Reading a nanobody interface on a NadR/Ttd14 AAA domain

A tyrosine on one of the target's helices, with an alanine and a proline close by, marks the site where our nanobody sits. The target is a NadR/Ttd14 AAA domain-containing protein, or possibly one domain of it, from unclassified Candidatus Dependentiae. All the structures and binding effects described here come from computation, not measurement.

Target sequence: MKKKIVVFNGVHGAGKSTLAAALASQDERLVFYPEVGRKVREEVTYNALESGEAFDREVMKREMARDLLLMRSAHVPLVETWHMGNIGYVYARTPHLVDEFTEKLRQQLTYFEPVCIFIHIDWDVFRQRITEKIQPHQVEELIAFYQVIRNATFKLYDELGLPYHIIENQGSMAEGMVKVKECLAEHLD

Starting nanobody: EVQLVESGGGLVQAGGSLRLFCAASGFTFSEYTMAWLRQAPGKRREWVALIAYKDITVYADSVKDRFTISRDNAKNTVSLQMNSLKPEDTAIYFCARYQGPDIDLWGQGTQVTVSS

In silico complex, binder last:
Amino acid sequence: MKKKIVVFNGVHGAGKSTLAAALASQDERLVFYPEVGRKVREEVTYNALESGEAFDREVMKREMARDLLLMRSAHVPLVETWHMGNIGYVYARTPHLVDEFTEKLRQQLTYFEPVCIFIHIDWDVFRQRITEKIQPHQVEELIAFYQVIRNATFKLYDELGLPYHIIENQGSMAEGMVKVKECLAEHLD
Amino acid sequence: EVQLVESGGGLVQAGGSLRLFCAASGFTFSEYTMAWLRQAPGKRREWVALIAYKDITVYADSVKDRFTISRDNAKNTVSLQMNSLKPEDTAIYFCARYQGPDIDLWGQGTQVTVSS
């Protein structure tokens, strides 16, 4: 039997980490597993030019290692990004790794049954959440980059035959939580 | 030695079409997200279209359904087919390469002028 996991994806600023942490704190069946890439950035020093391939390979290595722990857990893991989200970034950052990493994901899908959730915000909401420290033209270039990542993630879901659910998180945390709980009730119960 | 060179710009009447080309040298461009951006007189540079691995494309709302980005990996080129051109499309068009979330390589630009 495949191990059920819940996978949250969404662009930076969509609120997926906050929603996932809050959801896991309210549902004892779930344990939250944060994005591996964030931990790699905290623990390993990479300069911007060197972080592309080396960074993505380290993320893949750690994600594969963590999967061994997820398989043996007694709970349902709530995983941020996971392989699909990581590969979305790889499409935009280091596309020569996409096929290799997708094959590793295909292997993992023989062991895991993901419930795929995409936390969505409109680009106007994204702009509101990040404009304080970023020049306007940098925001637009970043939006274009994140659209590649999002489109790649959806392409992966389609190519792999993985159904996914889009959850709007345009407003309050409470509103987002209601929508996510309704979606998960259909798949966890 | 690592370069992007744009071509195909010129003067065209409103409603007309142009095709821009960007030739990449010194790197394997199929491993990168490539973009077209434009800058009109007195305005900020804005992105127009992106093409990423496996031809994932993204278009700015202002050009959606009128412009088509494509690439030829064998020739190491990216093109922008621009149809139904409007005077508002008048700008210098730049080819660019993304490295992560940032653009790290620009072409010199090619002028497109759309007359009414």

Numbering runs sequentially along each chain, with no antibody scheme. At the start, the binder's CDR2 loop lies against that tyrosine, Tyr91, and the target helix bearing Val148, while CDR3 reaches target Glu141 and Phe145. Each variant edits the best design so far and is compared with it.

Q: Ile56 in CDR2 packs against target Tyr91, Asn151, Ala152 and Lys155, while Gln99 in CDR3 has no stable contact. What does p.Ile56Tyr/p.Gln99Asn do?

A: It is far less likely to bind, by the model, and is dropped. No reliable pose emerges. Tyrosine may be too bulky here, but the edits cannot be separated.

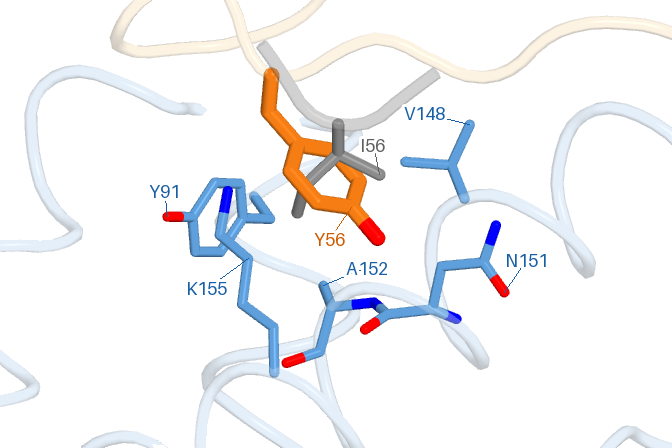
The p.Ile56Tyr edit near target Tyr91, Asn151, Ala152 and Lys155, with the old side chain gray, the new one orange and target residues blue. Here and below, any dashes link polar atoms that lie close in one sampled model; some don't hold up in repeat predictions, and the text doesn't count them.

Q: What happens with p.Ile56Trp alone, against those same target residues?

A: It is predicted to be severely damaging, and Ile56 stays. Again the model cannot place the binder convincingly, suggesting that this space between helices is too tight for a large ring.

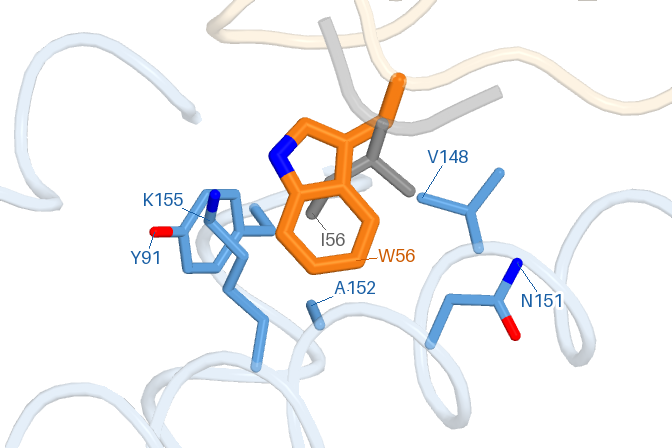
The p.Ile56Trp edit near target Tyr91, Asn151, Ala152 and Lys155.

Q: Ala52 in CDR2 rests on target Val148, and Pro101 in CDR3 on target Phe145. How does p.Ala52Phe/p.Pro101Phe fare?

A: It scores far below the starting design and is discarded. The pose is uncertain; either ring might crowd the target helix, and losing proline might loosen CDR3.

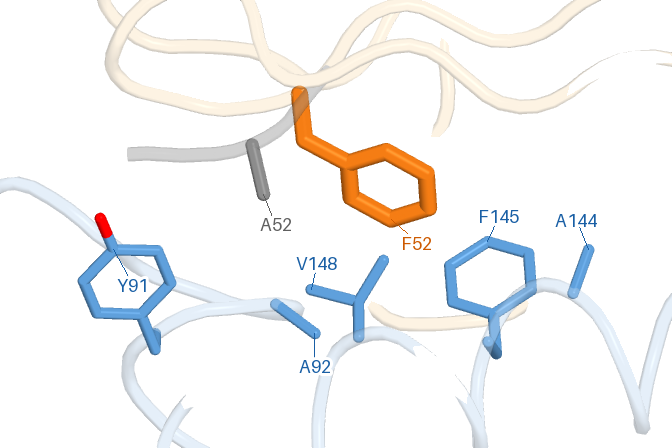
The p.Ala52Phe edit near target Tyr91, Phe145 and Val148.

Q: Ile103 in CDR3 leans on target Glu141. What comes of p.Ile103Lys?

A: It is predicted to be tolerated, with no clear gain, and is not kept. Lysine lies against target Glu50 without a salt bridge. Binder Arg44 picks up target His137 and Pro101 meets target Glu141, but binder Asp102 also nears that glutamate. New packing and charge repulsion may cancel.

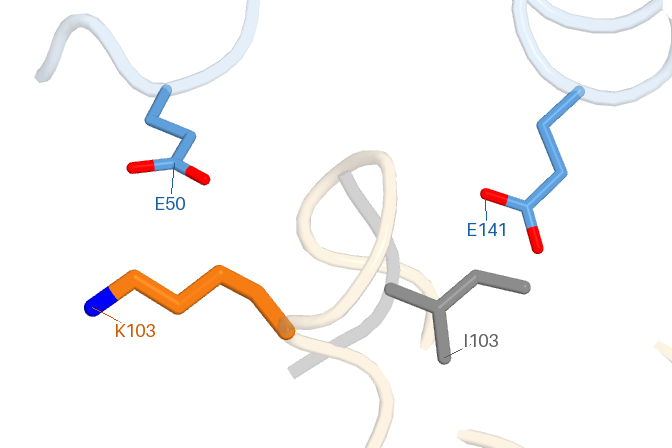
The p.Ile103Lys edit with target Glu50 and Glu141.

Q: Asp102 in CDR3 has no lasting contact with the target. Does p.Asp102Ser matter?

A: It is expected to help, and joins the best design so far. Serine makes no lasting contact either, so the gain may come from removing a negative charge near target Glu141. Charges act without touching.

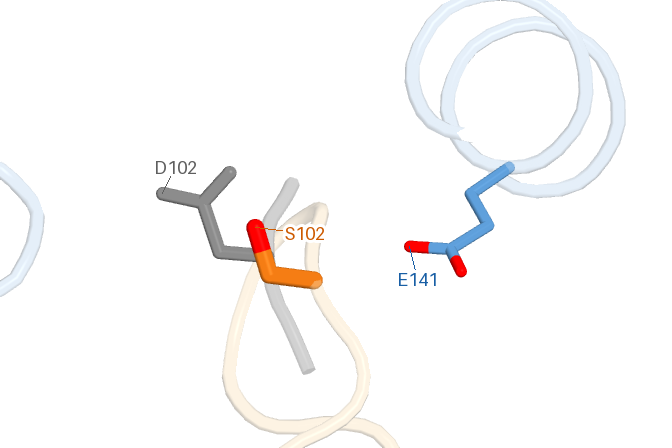
The p.Asp102Ser edit with target Glu141.

Q: Val58 in CDR2 sits against target Gln147 and Val148. What about p.Val58Leu?

A: The model expects it to hurt badly, so it is rejected. Leucine keeps both partners, but hydrogen bonds vanish between binder Trp47 and the target Glu140 backbone, and between the binder Thr57 backbone and target Asn151. The longer side chain probably pushes the surfaces apart.

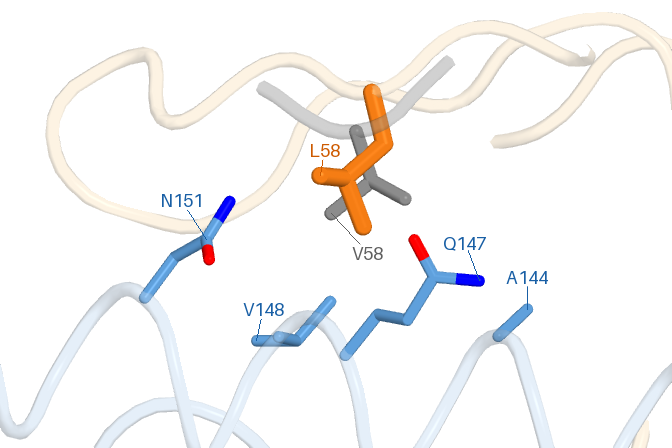
The p.Val58Leu edit near target Gln147, Val148 and Asn151.

Q: And p.Val58Asn, facing the same target pair?

A: This variant also scores far below the best design so far, and Val58 remains. Asparagine hydrogen-bonds to target Gln147 but leaves Val148, and binder Trp47 loses its hydrogen bond. A polar contact apparently cannot replace valine's compact, nonpolar fit.

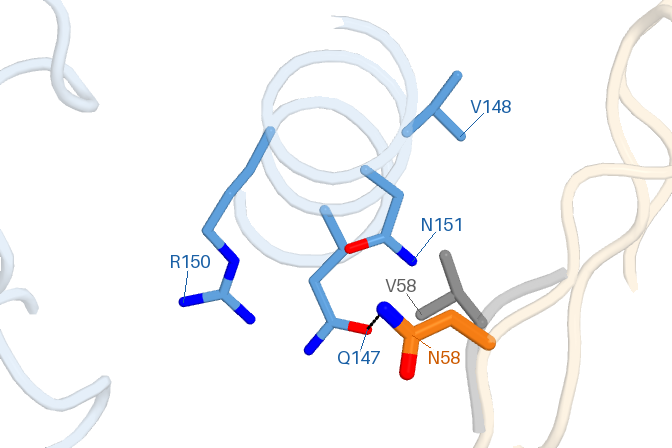
The p.Val58Asn edit near target Gln147, Val148 and Asn151.

Q: In CDR2, Lys54 touches target Tyr91 and Lys155 and forms a salt bridge with target Asp99; Tyr59 grazes target Gln147. Where does p.Lys54Trp/p.Tyr59Gln lead?

A: To a design much less likely to bind, by the model, which is set aside. There is no trustworthy pose to inspect. Losing a positive charge beside target acids is a plausible cause, though the edit at 59 may contribute.

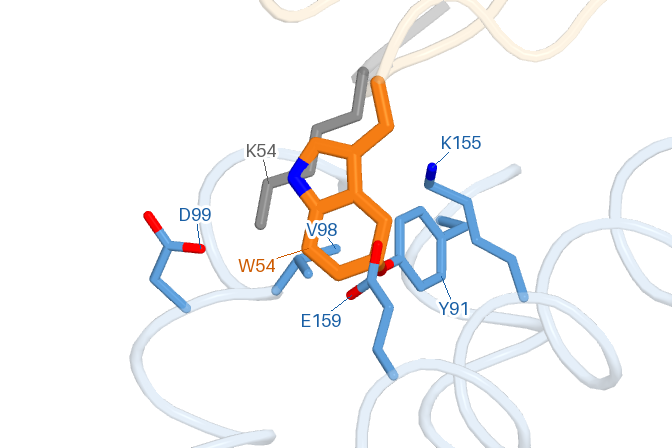
The p.Lys54Trp edit near target Tyr91, Asp99, Lys155 and Glu159.

Q: Ile56 still meets target Tyr91, Asn151, Ala152 and Lys155, and Asp104 in CDR3 has no steady partner. How does p.Ile56Val/p.Asp104Ser compare?

A: The pair is predicted to be advantageous, and both edits carry forward. Valine keeps isoleucine's partners, while serine has none. Binder Lys54 gains a salt bridge to target Glu159, Tyr53 packs against target Asp99, and binder Gly100 and target Ala92 form a backbone hydrogen bond. Some packing by binder Leu50, Ala52 and Tyr53 is lost. A closer fit, less negative charge or both could be responsible.

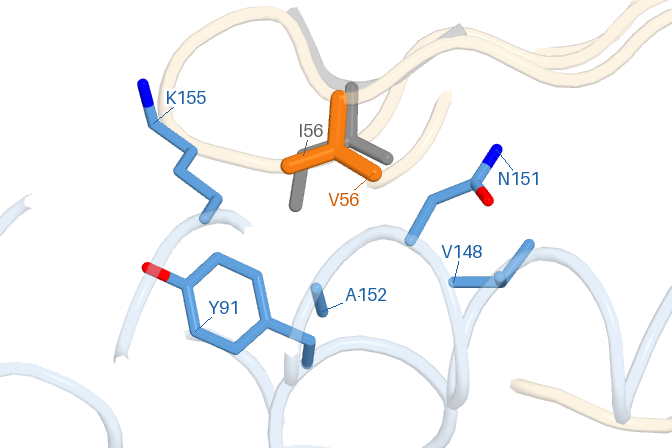
The p.Ile56Val edit near target Tyr91, Asn151, Ala152 and Lys155.

Q: Tyr53 in CDR2 lies against target Tyr91, Val98 and Asp99, hydrogen-bonding to the last. What is the effect of p.Tyr53His?

A: The model sees little difference, so tyrosine stays. Histidine preserves the hydrogen bond and the packing on target Tyr91 and Val98, which probably lets it do the same job.

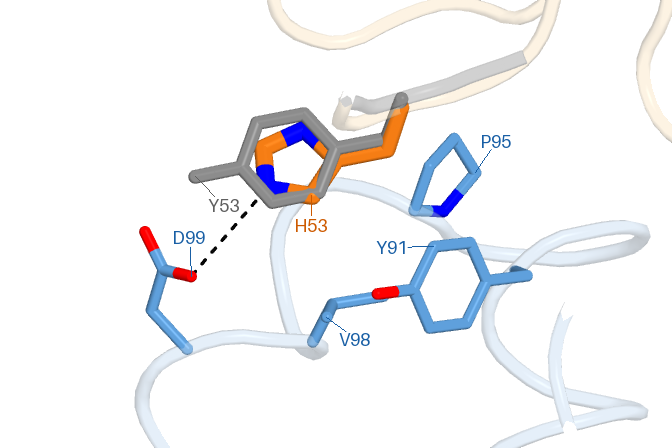
The p.Tyr53His edit near target Tyr91, Val98 and Asp99.

Q: Binder Gln99 in CDR3 now brushes target Ala92. What follows from p.Gln99Pro?

A: Heavy damage is predicted, and the edit is dropped. Proline only skims target Ala92 and Arg93, and binder Gly100 loses its bond to Ala92. Proline's restricted backbone may bend the loop out of position.

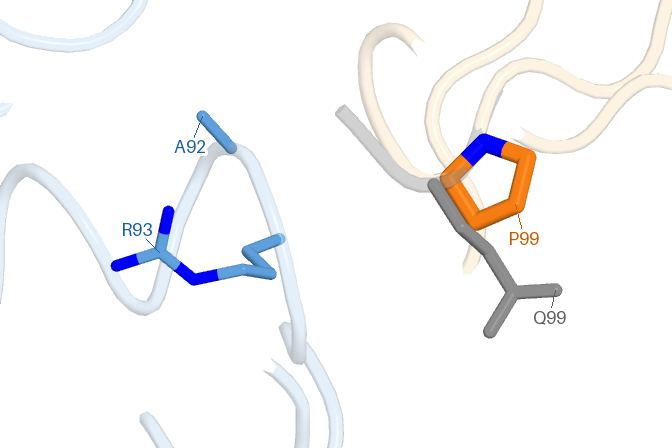
The p.Gln99Pro edit with target Ala92 and Arg93.

Q: Leu50 in CDR2 now makes only glancing contact with target Ala144 and Val148. How does p.Leu50Val do?

A: It scores about level and is not adopted. Valine settles against target Val148, suggesting that either aliphatic side chain serves here.

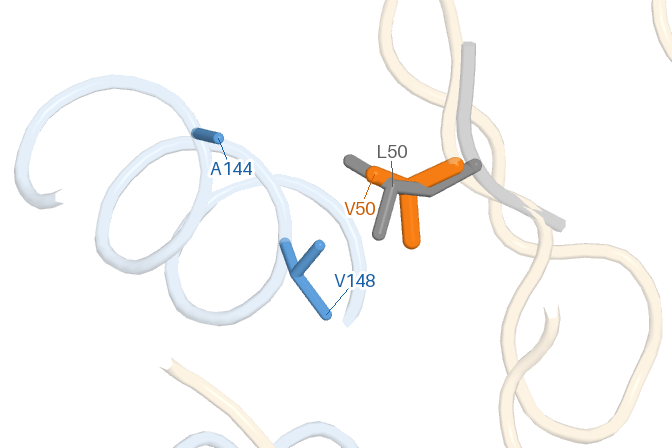
The p.Leu50Val edit with target Ala144 and Val148.

Q: Return to binder Tyr53, with its packing and its hydrogen bond to target Asp99. What does p.Tyr53Trp bring?

A: It is expected to hurt greatly, so tyrosine is retained. Tryptophan covers target Tyr91, Pro95 and Val98 but lacks the bond to Asp99. Since histidine keeps that bond and is tolerated, the bond seems important, though bulk may also matter.

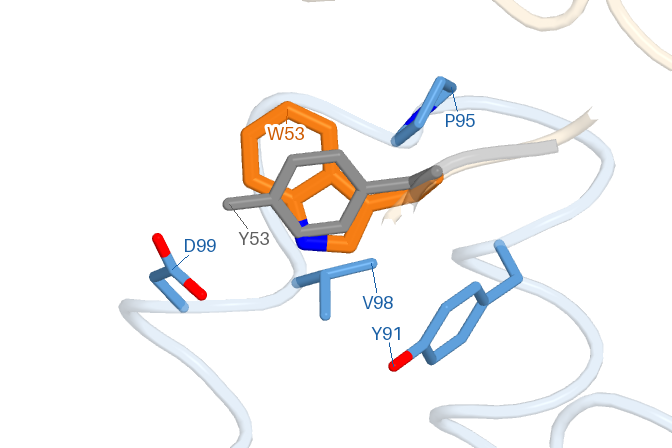
The p.Tyr53Trp edit near target Tyr91, Pro95, Val98 and Asp99.

Q: Thr33 in CDR1 only just reaches target Tyr91. What happens with p.Thr33Asn?

A: The variant is more likely to bind, by the model, and becomes the best design so far. Asparagine hydrogen-bonds to the backbone of target Tyr91 and Ala92 and rests on Pro95. Binder Leu50 and Tyr53 regain packing on target Val148 and Pro95 respectively, although Lys54 loses its bridge to target Asp99. The amide probably reaches backbone groups that the shorter threonine cannot.

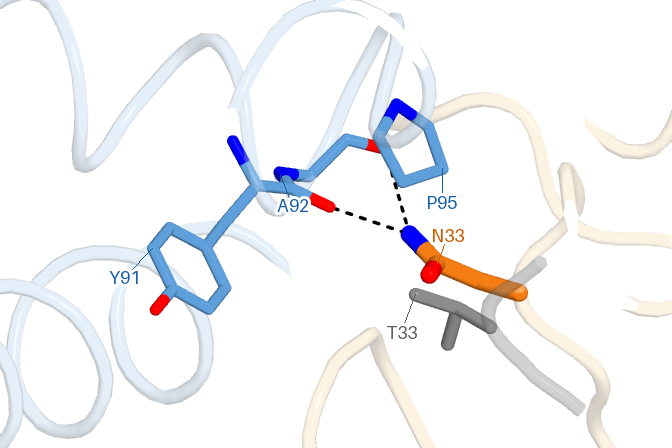
The p.Thr33Asn edit with target Tyr91, Ala92 and Pro95.

Q: In CDR3, Tyr98 now lightly touches target Ala92, Ala144 and Phe145, and Gln99 brushes target Ala92 and Arg93. How does p.Tyr98Ala/p.Gln99Asn turn out?

A: It scores below the best design so far and is discarded. Neither new residue holds a contact, and binder Asn33 slips off target Pro95. The larger originals may brace the loops, but their shares are unknown.

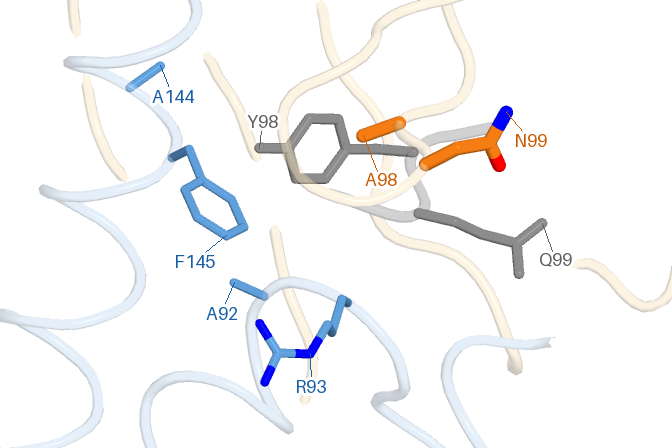
The p.Tyr98Ala/p.Gln99Asn edits near target Ala92, Arg93, Ala144 and Phe145.

Q: Pro101 in CDR3 still rests on target Phe145. What about p.Pro101Ala?

A: It is predicted to be damaging, and proline stays. Alanine keeps that contact and binder Lys54 recovers its bridge to target Asp99, but the backbone bond from binder Gly100 shifts from target Ala92 to Arg93. Proline likely holds the loop in a more suitable shape.

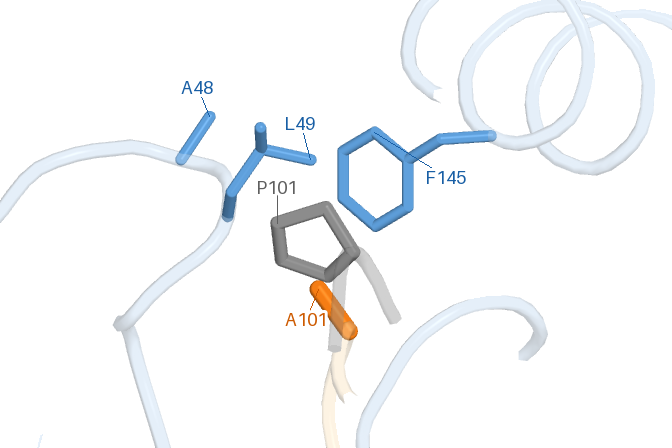
The p.Pro101Ala edit near target Ala48, Leu49 and Phe145.

Q: Tyr32 in CDR1 grazes target Pro95, while binder Tyr98 skims target Ala92, Ala144 and Phe145. What results from p.Tyr32Phe/p.Tyr98Met?

A: The pair is expected to hurt and is left behind. Phenylalanine still grazes Pro95, methionine finds no steady partner, and binder Gly100 loses its bond to target Ala92. The missing ring at 98 is a reasonable suspect, though this variant does not isolate it.

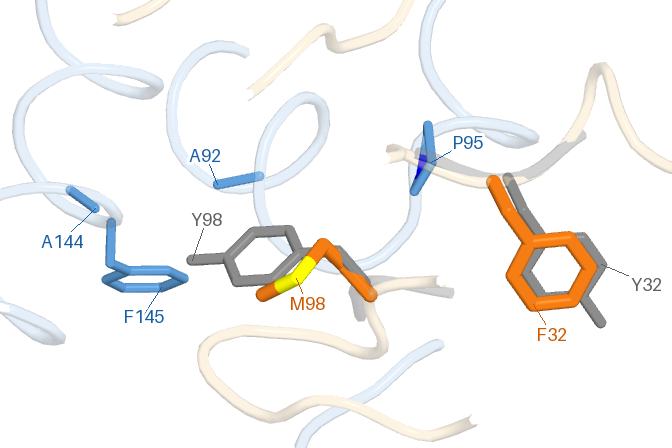
The p.Tyr32Phe/p.Tyr98Met edits near target Ala92, Pro95, Ala144 and Phe145.

Q: What does p.Tyr98Gly do alone, given those light contacts?

A: It is far less likely to bind, by the model, and is rejected. Glycine holds no contact, binder Asn33 leaves target Pro95, and Gly100 loses its backbone bond, although Lys54 regains target Tyr91 and Asp99. Tyrosine probably supports the loops, and glycine's flexibility may compound its loss.

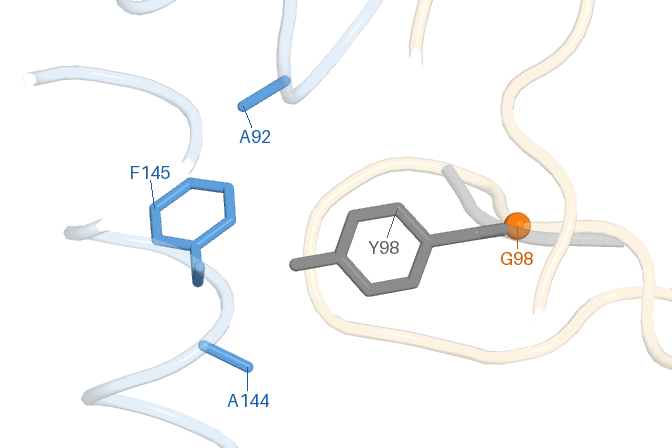
The p.Tyr98Gly edit with target Ala92, Ala144 and Phe145.

The best design overall carries p.Thr33Asn/p.Ile56Val/p.Asp102Ser/p.Asp104Ser. It scores far above the start, and its interface is predicted with confidence.

Final nanobody: EVQLVESGGGLVQAGGSLRLFCAASGFTFSEYNMAWLRQAPGKRREWVALIAYKDVTVYADSVKDRFTISRDNAKNTVSLQMNSLKPEDTAIYFCARYQGPSISLWGQGTQVTVSS

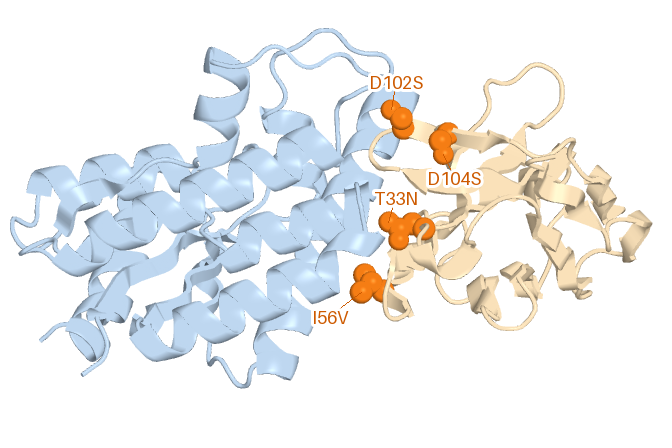
The whole final complex, with the target pale blue, the binder pale orange and side chains that differ from the start as orange spheres.

So what does this target want? The predictions favor compact, nonpolar CDR2 side chains along its Gln147 to Lys155 helix: valine or isoleucine at 56, valine at 58, and leucine or valine at 50. Around target Tyr91, they favor asparagine at 33 to bond with the backbone, and tyrosine or histidine at 53 to reach target Asp99. Lys54, paired with target Glu159, appears worth keeping.

In CDR3, the predictions favor Tyr98 and Pro101, which seem to position Gly100 against target Ala92, and neutral serine at 102 and possibly 104. They argue against large rings at 56, tryptophan at 53, leucine or asparagine at 58, glycine at 98, proline at 99, and negative charge near target Glu141.